The target was beta-ketoacyl-ACP reductase.

Target sequence: MKLQDKVAIITGGGRGIGRAIAKKFASEGAKVVINYSKSEKESQSLAQEIKNDGGTALVVKADVSKTNEVKELVKKTMDEFGRVDILVNNAGVLIPASFLDSTEEMWDMTIDVNLKGSYLCSKEVATIMLDQKKGKIINISSVCGLVQKTALGNTPYVASKAGVIGLTRSLAVNLGPTINVNAIAPGVIDTDMVSFFTPERMNVIVDETPVKRIGKPEEIATAALFLASDESDYITGEVITVSGGRGMR

Starting nanobody binder, numbered sequentially along its chain: EVQLVESGGGLVQPGGSLRLSCAASGRTLGILLMGWYRQAPGKGRELVAGIYVLFGETGYADSVKGRFTISRDNAKNTLYLQMNSLRPEDTAVYYCAFKEVILYAEAPEPKDYWGQGTLVTVSS

Here is the predicted structure of the unmutated complex.
């Protein structure tokens, strides 16, 4: 098992990509802390599924944009498991809007969850990981933060996901050699987030994607597993695009 | 809280035209779709025309393509449906709807706003 006895915090872990990551990590022997802010029912269901399969899970409510709630998330993890080996910053929000329709409220909510939340969680676990002499931080960005062609609309979201890449690189420099910090930039993944695309927009996305389909959450989880494992110790400050070839740099 | 008020419905002869208006008031966060729906007697509501705000794309039901045009006036916060070459099968109650969504990575929070509807009758 690639993550035997490792303790992993997955923010936004109740649905979609975060759910797939938490499930994958638990199947590889990790003790997973499933963070949620909105998805209590789904998070509890996932924890029970993991426990039924012989794994270990803890569910913790926290809004990652709030310093005190992040401190409590990490405290509960330390109380239960005594360590933090892996952090996956996956919590995020997308508020659909054209640029001209976007508002300061949309900007603030998006930046606070997607970017500040990743910063706050990383800061809280970093001191623990430095004391432990090893750690892995994996930030879930997006291809829309990397390439202009996929960045039409949703300006605060695009800015936040580009900011996560900058955060990844800065943390890799500042927390090396002890902590590896990397990002995954997913393309379009089959989650609840795709329900708002028209069939016409979905056809364009698939046509632009060399593998000619949207991705599965499990395909992101596979990349996250690699970056969480000892097999990636020489990789830090990197952004791995998992997009079926959409939005190549 | 968003309120939507439709106007412009009425009785029209086949081949005629009507322009529906939907005045929106209140504040929204994260509108995905602004659209016109219709419900004919004995049928469910169907999307007739929509503006997907994220990309600015318009979409139309096959039955109305080339005859109906959706548009918006952002300054007046008003959604329009220009209906030309009307047919008896276009007879329905027409509803304005705004589909609001905030997408959290772990859960969407959809919220739909509907008008009260305006009747369009196409009859000789």
């Amino acid at each position: 098992m690639k993550l035997q006895d490792k303790v992993a915090i997955i923010t936004g872990g109740g649905r979609g990509i975060g759910r797939a990551i938490a499930k994958k990590f638990a199947s590889e022997g990790a003790k997973v802390v499933i963070n949620y802010s909105k998805s209590e029912k789904e998070s509890q269901s996932l924890a029970q599924e993991i426990k039924n399969d012989g794994g270990t899970a803890l569910v913790v409510k926290a809004d990652v944009s709030k310093t005190n709630e992040v401190k409590e998330l990490v405290k509960k993890t330390m109380d239960e498991f005594g360590r933090v080996d892996i952090l996956v910053n996956n919590a995020g929000v997308l508020i659909p809007a054209s640029f001209l329709d976007s508002t300061e409220e949309m900007w603030d909510m998006t930046i606070d969850v997607n970017l500040k939340g990743s910063y706050l969680c990383s800061k809280e676990v970093a001191t623990i990981m430095l004391d432990q002499k090893k750690g892995k931080i994996i930030n879930i960005s997006s291809v829309c933060g990397l390439v202009q062609k996929t960045a039409l609309g949703n300006t605060p979201y695009v800015a936040s996901k580009a900011g996560v890449i900058g955060l990844t690189r800065s943390l890799a420099v500042n927390l090396g050699p002890t902590i590896n910090v990397n990002a995954i930039a997913p393309g379009v993944i089959d989650t609840d987030m795709v329900s708002f695309f028209t069939p016409e927009r979905m056809n364009v996305i698939v046509d632009e994607t060399p593998v000619k389909r949207i991705g599965k959450p499990e395909e992101i989880a596979t990349a996250a597993l690699f970056l969480a494992s000892d097999e990636s110790d020489y990789i830090t400050g990197e952004v791995i695009t998992v997009s079926g070839g959409r939005g190549m740099r | 809280e968003v309120q939507l008020v439709e106007s412009g419905g009425g009785l029209v002869q086949p081949g005629g035209s009507l322009r529906l208006s939907c005045a929106a008031s209140g504040r929204t966060l994260g509108i995905l779709l602004m659209g016109w729906y219709r419900q004919a007697p004995g049928k469910g509501r169907e999307l007739v025309a929509g503006i997907y705000v994220l990309f600015g794309e318009t979409g139309y039901a096959d039955s109305v393509k080339g005859r109906f045009t959706i548009s918006r006036d952002n300054a007046k916060n008003t959604l329009y449906l220009q209906m030309n070459s009307l047919r008896p099968e276009d007879t329905a109650v027409y509803y304005c709807a705004f589909k609001e969504v905030i997408l959290y990575a772990e859960a969407p929070e959809p919220k739909d706003y509907w008008g009260q509807g305006t009747l369009v009758t196409v009859s000789s």

Every structure and outcome described here was computed rather than measured.

In the first round, alanine in place of the binder's Thr28 (CDR1) and isoleucine in place of Phe55 (CDR2) were likely a wash, and neither was kept. Thr28 had only grazed the target. Phe55 had lain against target Leu152, Phe197 and Arg201, whereas isoleucine reached only Leu152, and binder Glu57 lost its salt bridge to Arg201. The contacts did not explain why these losses mattered so little.

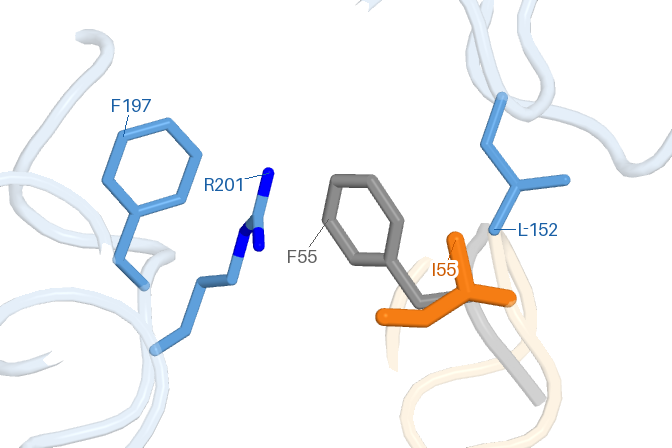
Isoleucine in place of Phe55 near target Leu152, Phe197 and Arg201, with the old side chain gray, the new one orange and target residues blue. Dashes in these pictures mark polar contacts in a single prediction; some don't hold up in repeat predictions, and the text doesn't count them.

Given valine in place of Ile31 (CDR1) and tyrosine in place of Ile102 (CDR3), the binder was predicted to bind worse than the starting design. Ile31 had brushed target Pro96, and Ile102 had brushed Val93, Leu94, Ile95 and Met109. The variant could not be placed reliably, and either replacement might have been responsible.

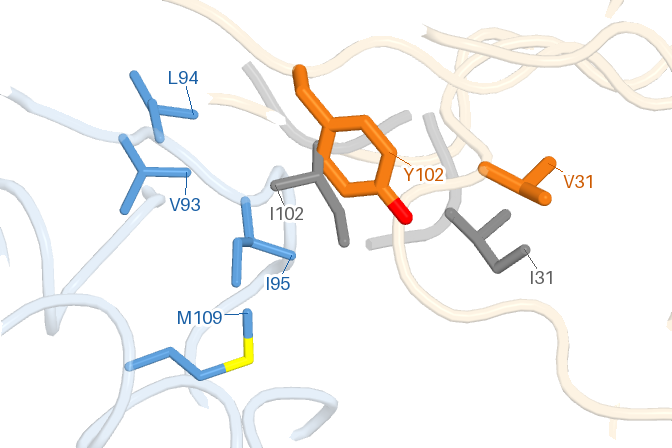
Tyrosine in place of Ile102 and valine in place of Ile31, with target Val93, Leu94, Ile95 and Met109.

With serine alone in place of Ile102, binding was expected to be weaker than the starting design's. No dependable pose emerged. Light as its contacts were, isoleucine may have suited this nonpolar patch, or supported its own loop, better than a small polar residue.

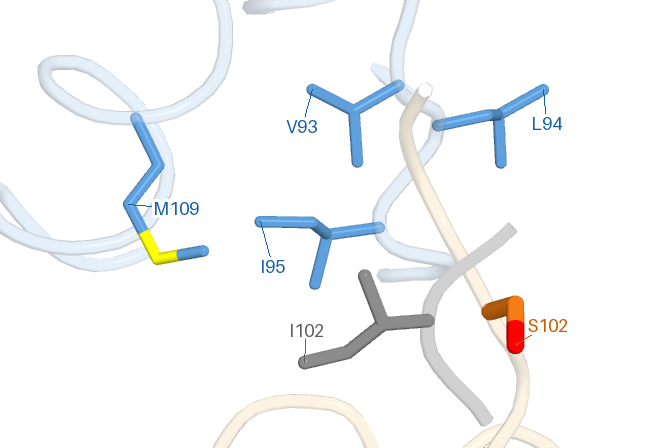
Serine in place of Ile102, laid onto the earlier pose, near target Val93, Leu94, Ile95 and Met109.

The variant with glutamate in place of Leu103 in CDR3 engaged the target less strongly, by prediction, than the starting design. Leucine had nestled against target Leu94, Met193 and Phe196, with a main-chain hydrogen bond to Leu94. The variant's placement was uncertain, plausibly because burying a charge among greasy side chains is costly.

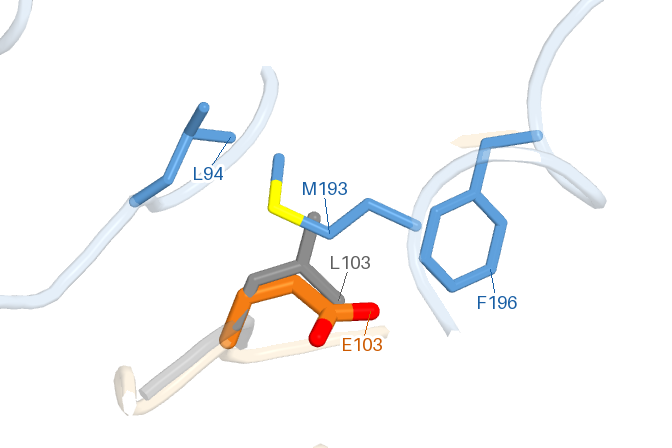
Glutamate in place of Leu103, with target Leu94, Met193 and Phe196.

Aspartate in place of Glu57 in CDR2 was likely an improvement, and this became the best design so far. Both acids formed a salt bridge with target Arg201, while binder Phe55 lost its contact with Leu152. The shorter side chain may have paired with the arginine at less cost in flexibility, though the contacts showed no clear gain.

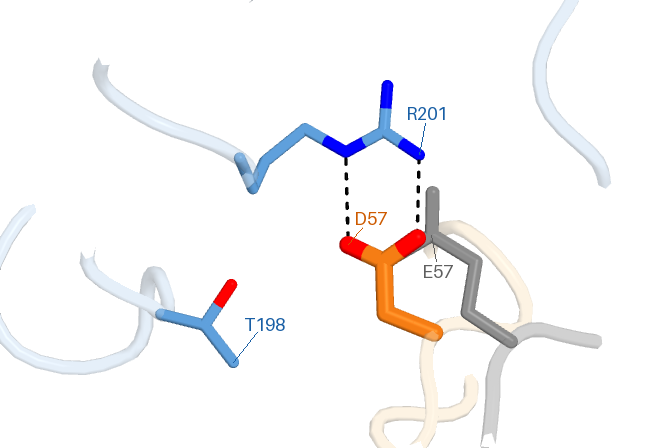
Aspartate in place of Glu57, with target Thr198 and Arg201.

With aspartate in place of Glu106 in CDR3, the binder was predicted to bind worse than the best design so far. Glutamate had hydrogen-bonded to target Ser37 and, through its backbone, Gly92, while touching Ala91 and Val113. Aspartate sat instead by Gly12 and Gly14, bonding to Arg15 and Ser39. In this setting, the new contacts apparently did not repay the loss of the old.

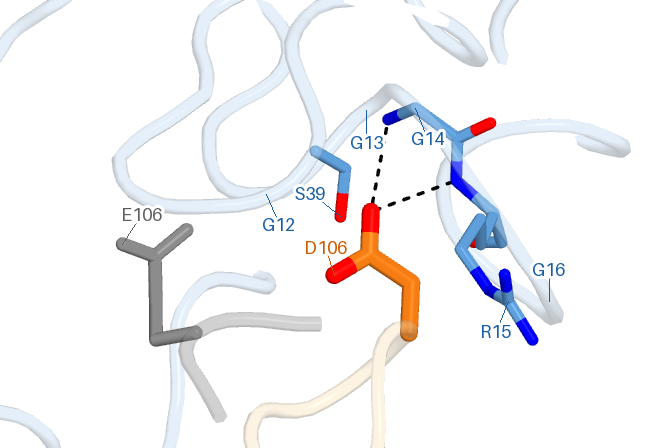
Aspartate in place of Glu106, the old binder laid onto the new pose, near target Gly12, Gly14, Arg15 and Ser39.

For proline in place of Leu32 (CDR1) and serine in place of Asp57, expected binding was far weaker than that of the best design so far. Leu32 had rested on target Pro96 and Phe196, and Asp57 had paired with Arg201. No trustworthy pose remained. Proline constrains the backbone and serine carries no charge, so either could have done harm.

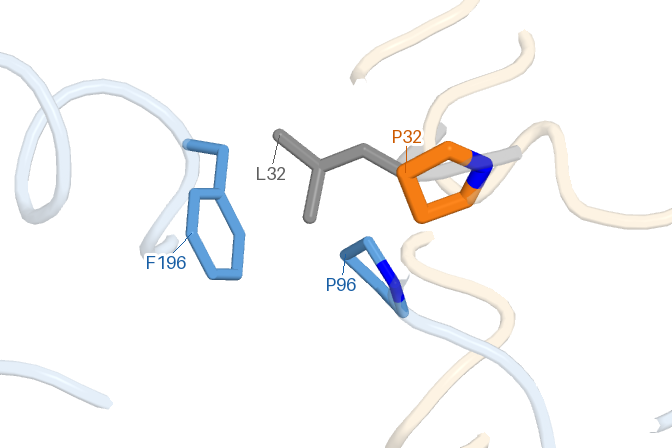
Proline in place of Leu32, with target Pro96 and Phe196.

With leucine in place of Gly30 (CDR1) and glutamate in place of Ala107 (CDR3), the modelled binder engaged the target far less strongly than the best design so far. Gly30 had skimmed target Ile95, Pro96 and Met106, and the backbone of Ala107 had bonded to Arg15. Either larger side chain may have crowded the interface, but the pose was too uncertain to tell.

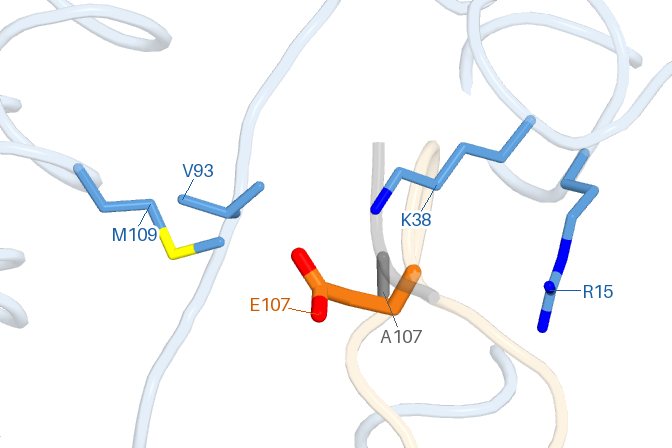
Glutamate in place of Ala107, with target Arg15, Lys38, Val93 and Met109.

Glutamine in place of Arg27 (CDR1) and valine in place of Leu103 were likely a setback. Glutamine gave up arginine's salt bridge to target Glu105. Valine kept the main-chain bond to Leu94 and still met Met193 and Phe196, but no longer packed against Leu94. Binder Leu32 also left target Pro96. Lost charge and lost bulk could both have contributed.

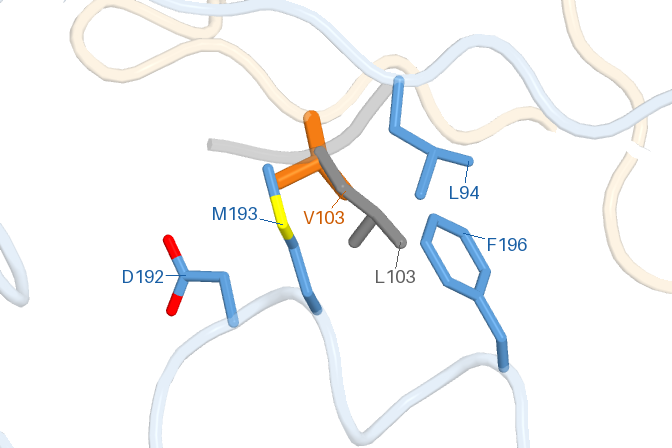
Valine in place of Leu103, with target Leu94, Met193 and Phe196.

Given tyrosine in place of Leu29 (CDR1) and methionine in place of Phe55, the binder was predicted to bind far worse than the best design so far. Leu29 had fitted against target Ile95, Glu105 and Met109, and Phe55 against Ala151, Phe197 and Arg201. The variant found no convincing pose. Tyrosine may have been too bulky, although methionine's share was unknown.

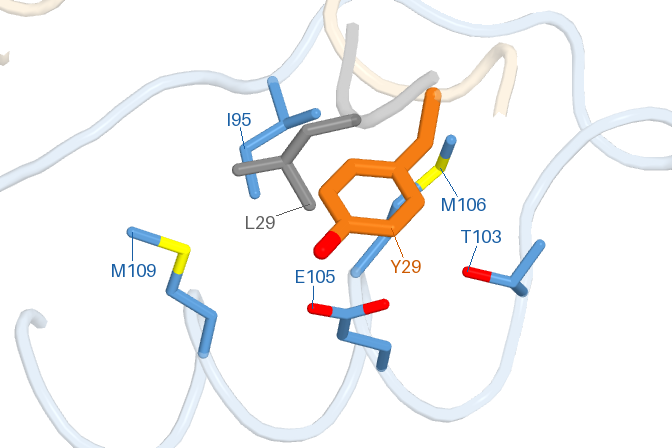
Tyrosine in place of Leu29, laid onto the earlier pose, near target Ile95, Glu105, Met106 and Met109.

For aspartate in place of Leu29 and tyrosine in place of Glu106, binding was expected to be far weaker than that of the best design so far. The pose was unreliable. Aspartate would have brought negative charge near target Glu105, while tyrosine would have put a large ring where glutamate had bonded to Ser37.

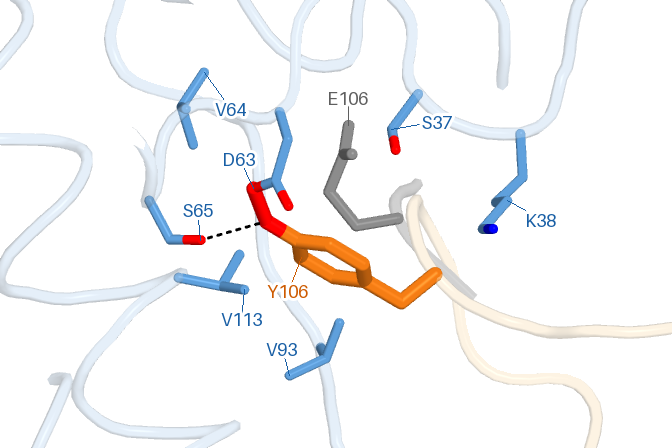
Tyrosine in place of Glu106, with target Ser37, Lys38, Val93 and Val113.

The variant with phenylalanine in place of Tyr104 in CDR3 engaged the target, in the prediction, about as strongly as the best design so far, and was not kept. Both rings lay against target Val93, Leu94, Tyr157 and Met193. The backbone bond to Arg15 persisted, joined by one to Asp192. The hydroxyl therefore seemed dispensable.

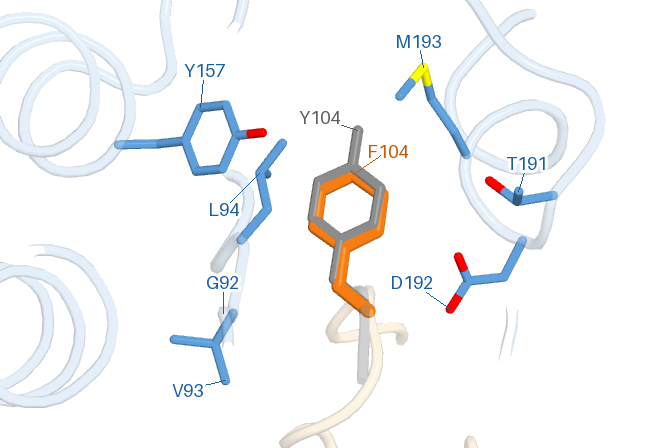
Phenylalanine in place of Tyr104, with target Val93, Leu94, Tyr157 and Met193.

Prolines in place of both Thr28 and Leu29 were likely a large setback. Position 28 still grazed target Met106, but Pro29 traded leucine's contacts with Ile95, Glu105 and Met109 for Met106 alone. Binder Arg27 also lost its salt bridge to Glu105, suggesting that consecutive prolines had reshaped CDR1.

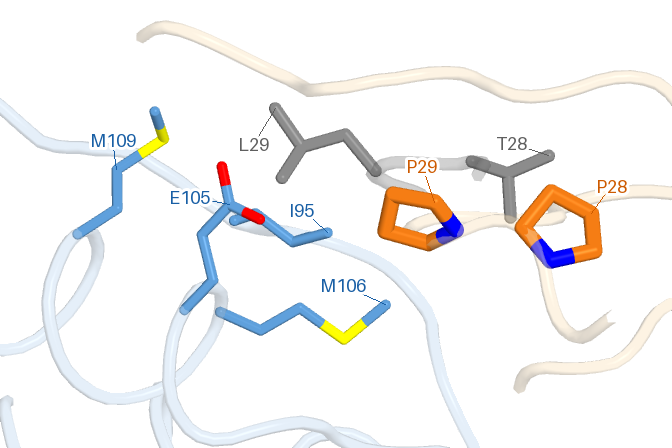
Prolines in place of Thr28 and Leu29, with target Ile95, Glu105, Met106 and Met109.

Given lysine in place of Gly30, the binder was predicted to bind far worse than the best design so far. It could not be positioned with confidence. Glycine had sat close to target Ile95, Pro96 and Met106, a nonpolar surface that probably had little room for a long, charged side chain.

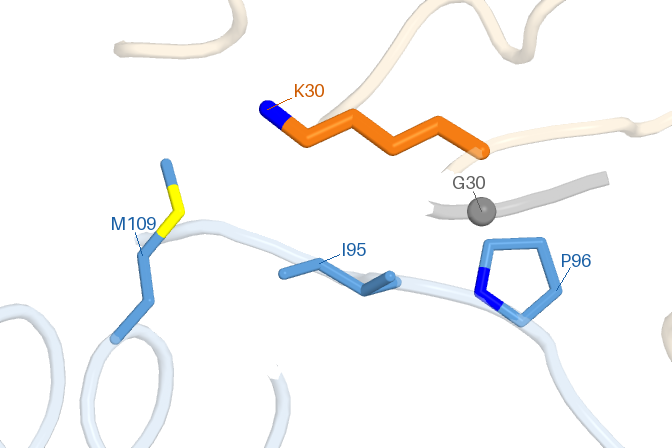
Lysine in place of Gly30, with target Ile95, Pro96 and Met109.

For phenylalanine in place of Leu103 and valine in place of Pro108, both in CDR3, expected binding was stronger than that of the best design so far, and both were carried forward. Phenylalanine preserved leucine's contacts and also reached target Pro96. Proline had only brushed target Lys38, whereas valine settled against Asp192 and Phe196. Together they seemed to cover the hydrophobic surface more fully, though neither was tested alone.

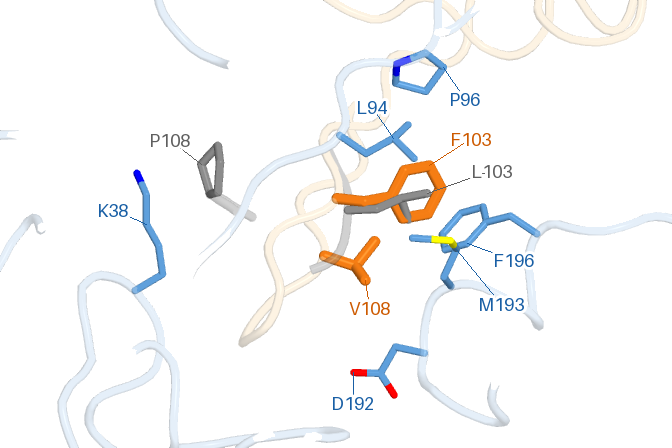
Phenylalanine in place of Leu103 and valine in place of Pro108, with target Leu94, Pro96, Asp192, Met193 and Phe196.

With isoleucine in place of Gly30, the modelled binder engaged the target less strongly than the best design so far. Isoleucine pressed against target Ile95 and Met106, which glycine had only skimmed. However, binder Arg27 lost its salt bridge to Glu105, and Leu29 lost contact with Glu105 and Met109. Even nonpolar bulk here appeared to displace useful neighbors.

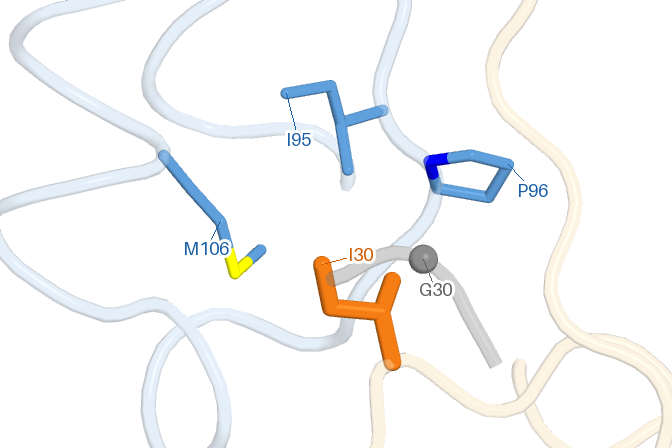
Isoleucine in place of Gly30, with target Ile95, Pro96 and Met106.

Aspartate in place of Glu106 and serine in place of Pro110, both in CDR3, were likely an improvement, and both were kept. Aspartate retained hydrogen bonds to target Ser39 and the backbone of Ser37 and Lys38, but lost glutamate's contact with Tyr36. Serine gave up proline's contact with Phe196. These losses did not explain the gain. Since aspartate had fared worse earlier, its effect may have depended on the surrounding loop, now changed at positions 103, 108 and 110.

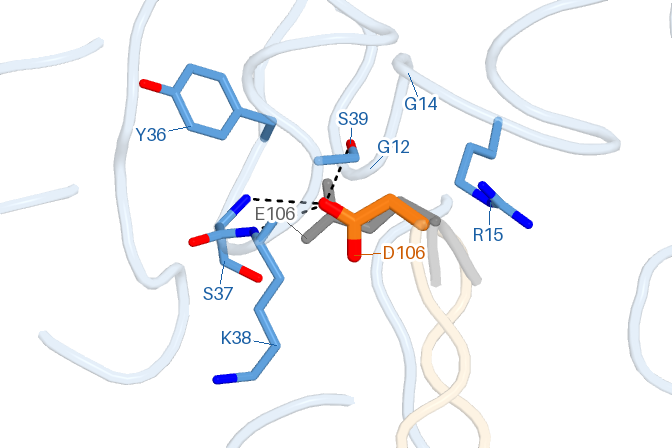
Aspartate in place of Glu106, with target Gly12, Tyr36, Ser37, Lys38 and Ser39.

This design was the best overall, predicted to bind far better than the start. It carried the replacements Asp57, Phe103, Asp106, Val108 and Ser110.

Final sequence: EVQLVESGGGLVQPGGSLRLSCAASGRTLGILLMGWYRQAPGKGRELVAGIYVLFGDTGYADSVKGRFTISRDNAKNTLYLQMNSLRPEDTAVYYCAFKEVIFYADAVESKDYWGQGTLVTVSS

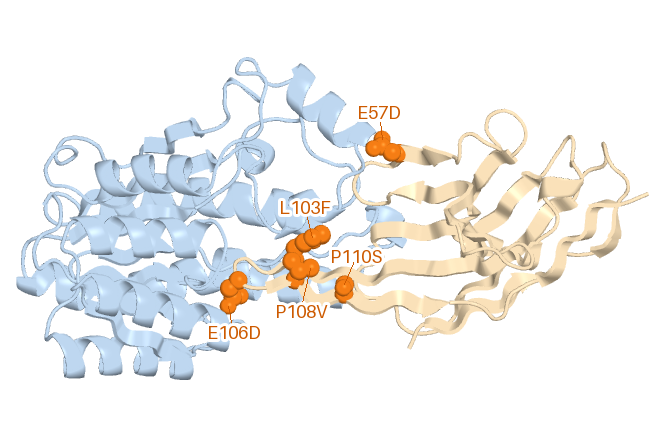
The whole final complex, with the target pale blue, the binder pale orange and side chains differing from the start as orange spheres.

The predictions favored a hydrophobic center: a large nonpolar residue at binder position 103 against target Leu94, Pro96, Met193 and Phe196, flanked by Leu32 and Val108. Either aromatic ring served at 104, and the binder's backbone at 103 and 105 bonded to target Leu94 and Gly92. Elsewhere, the favored design set Leu29 against target Met109 and an acid at 106 into the target's Ser37 to Ser39 loop. It paired binder Arg27, Asp57, Arg72 and Glu109 with target Glu105, Arg201, Asp101 and Lys38, respectively, although only position 57 among these was varied alone.

The predictions disfavored bulk at binder position 30, serine at 102 and negative charge at 103. Variants that replaced Leu29 or put proline into CDR1 also fared poorly, though always with a second replacement present.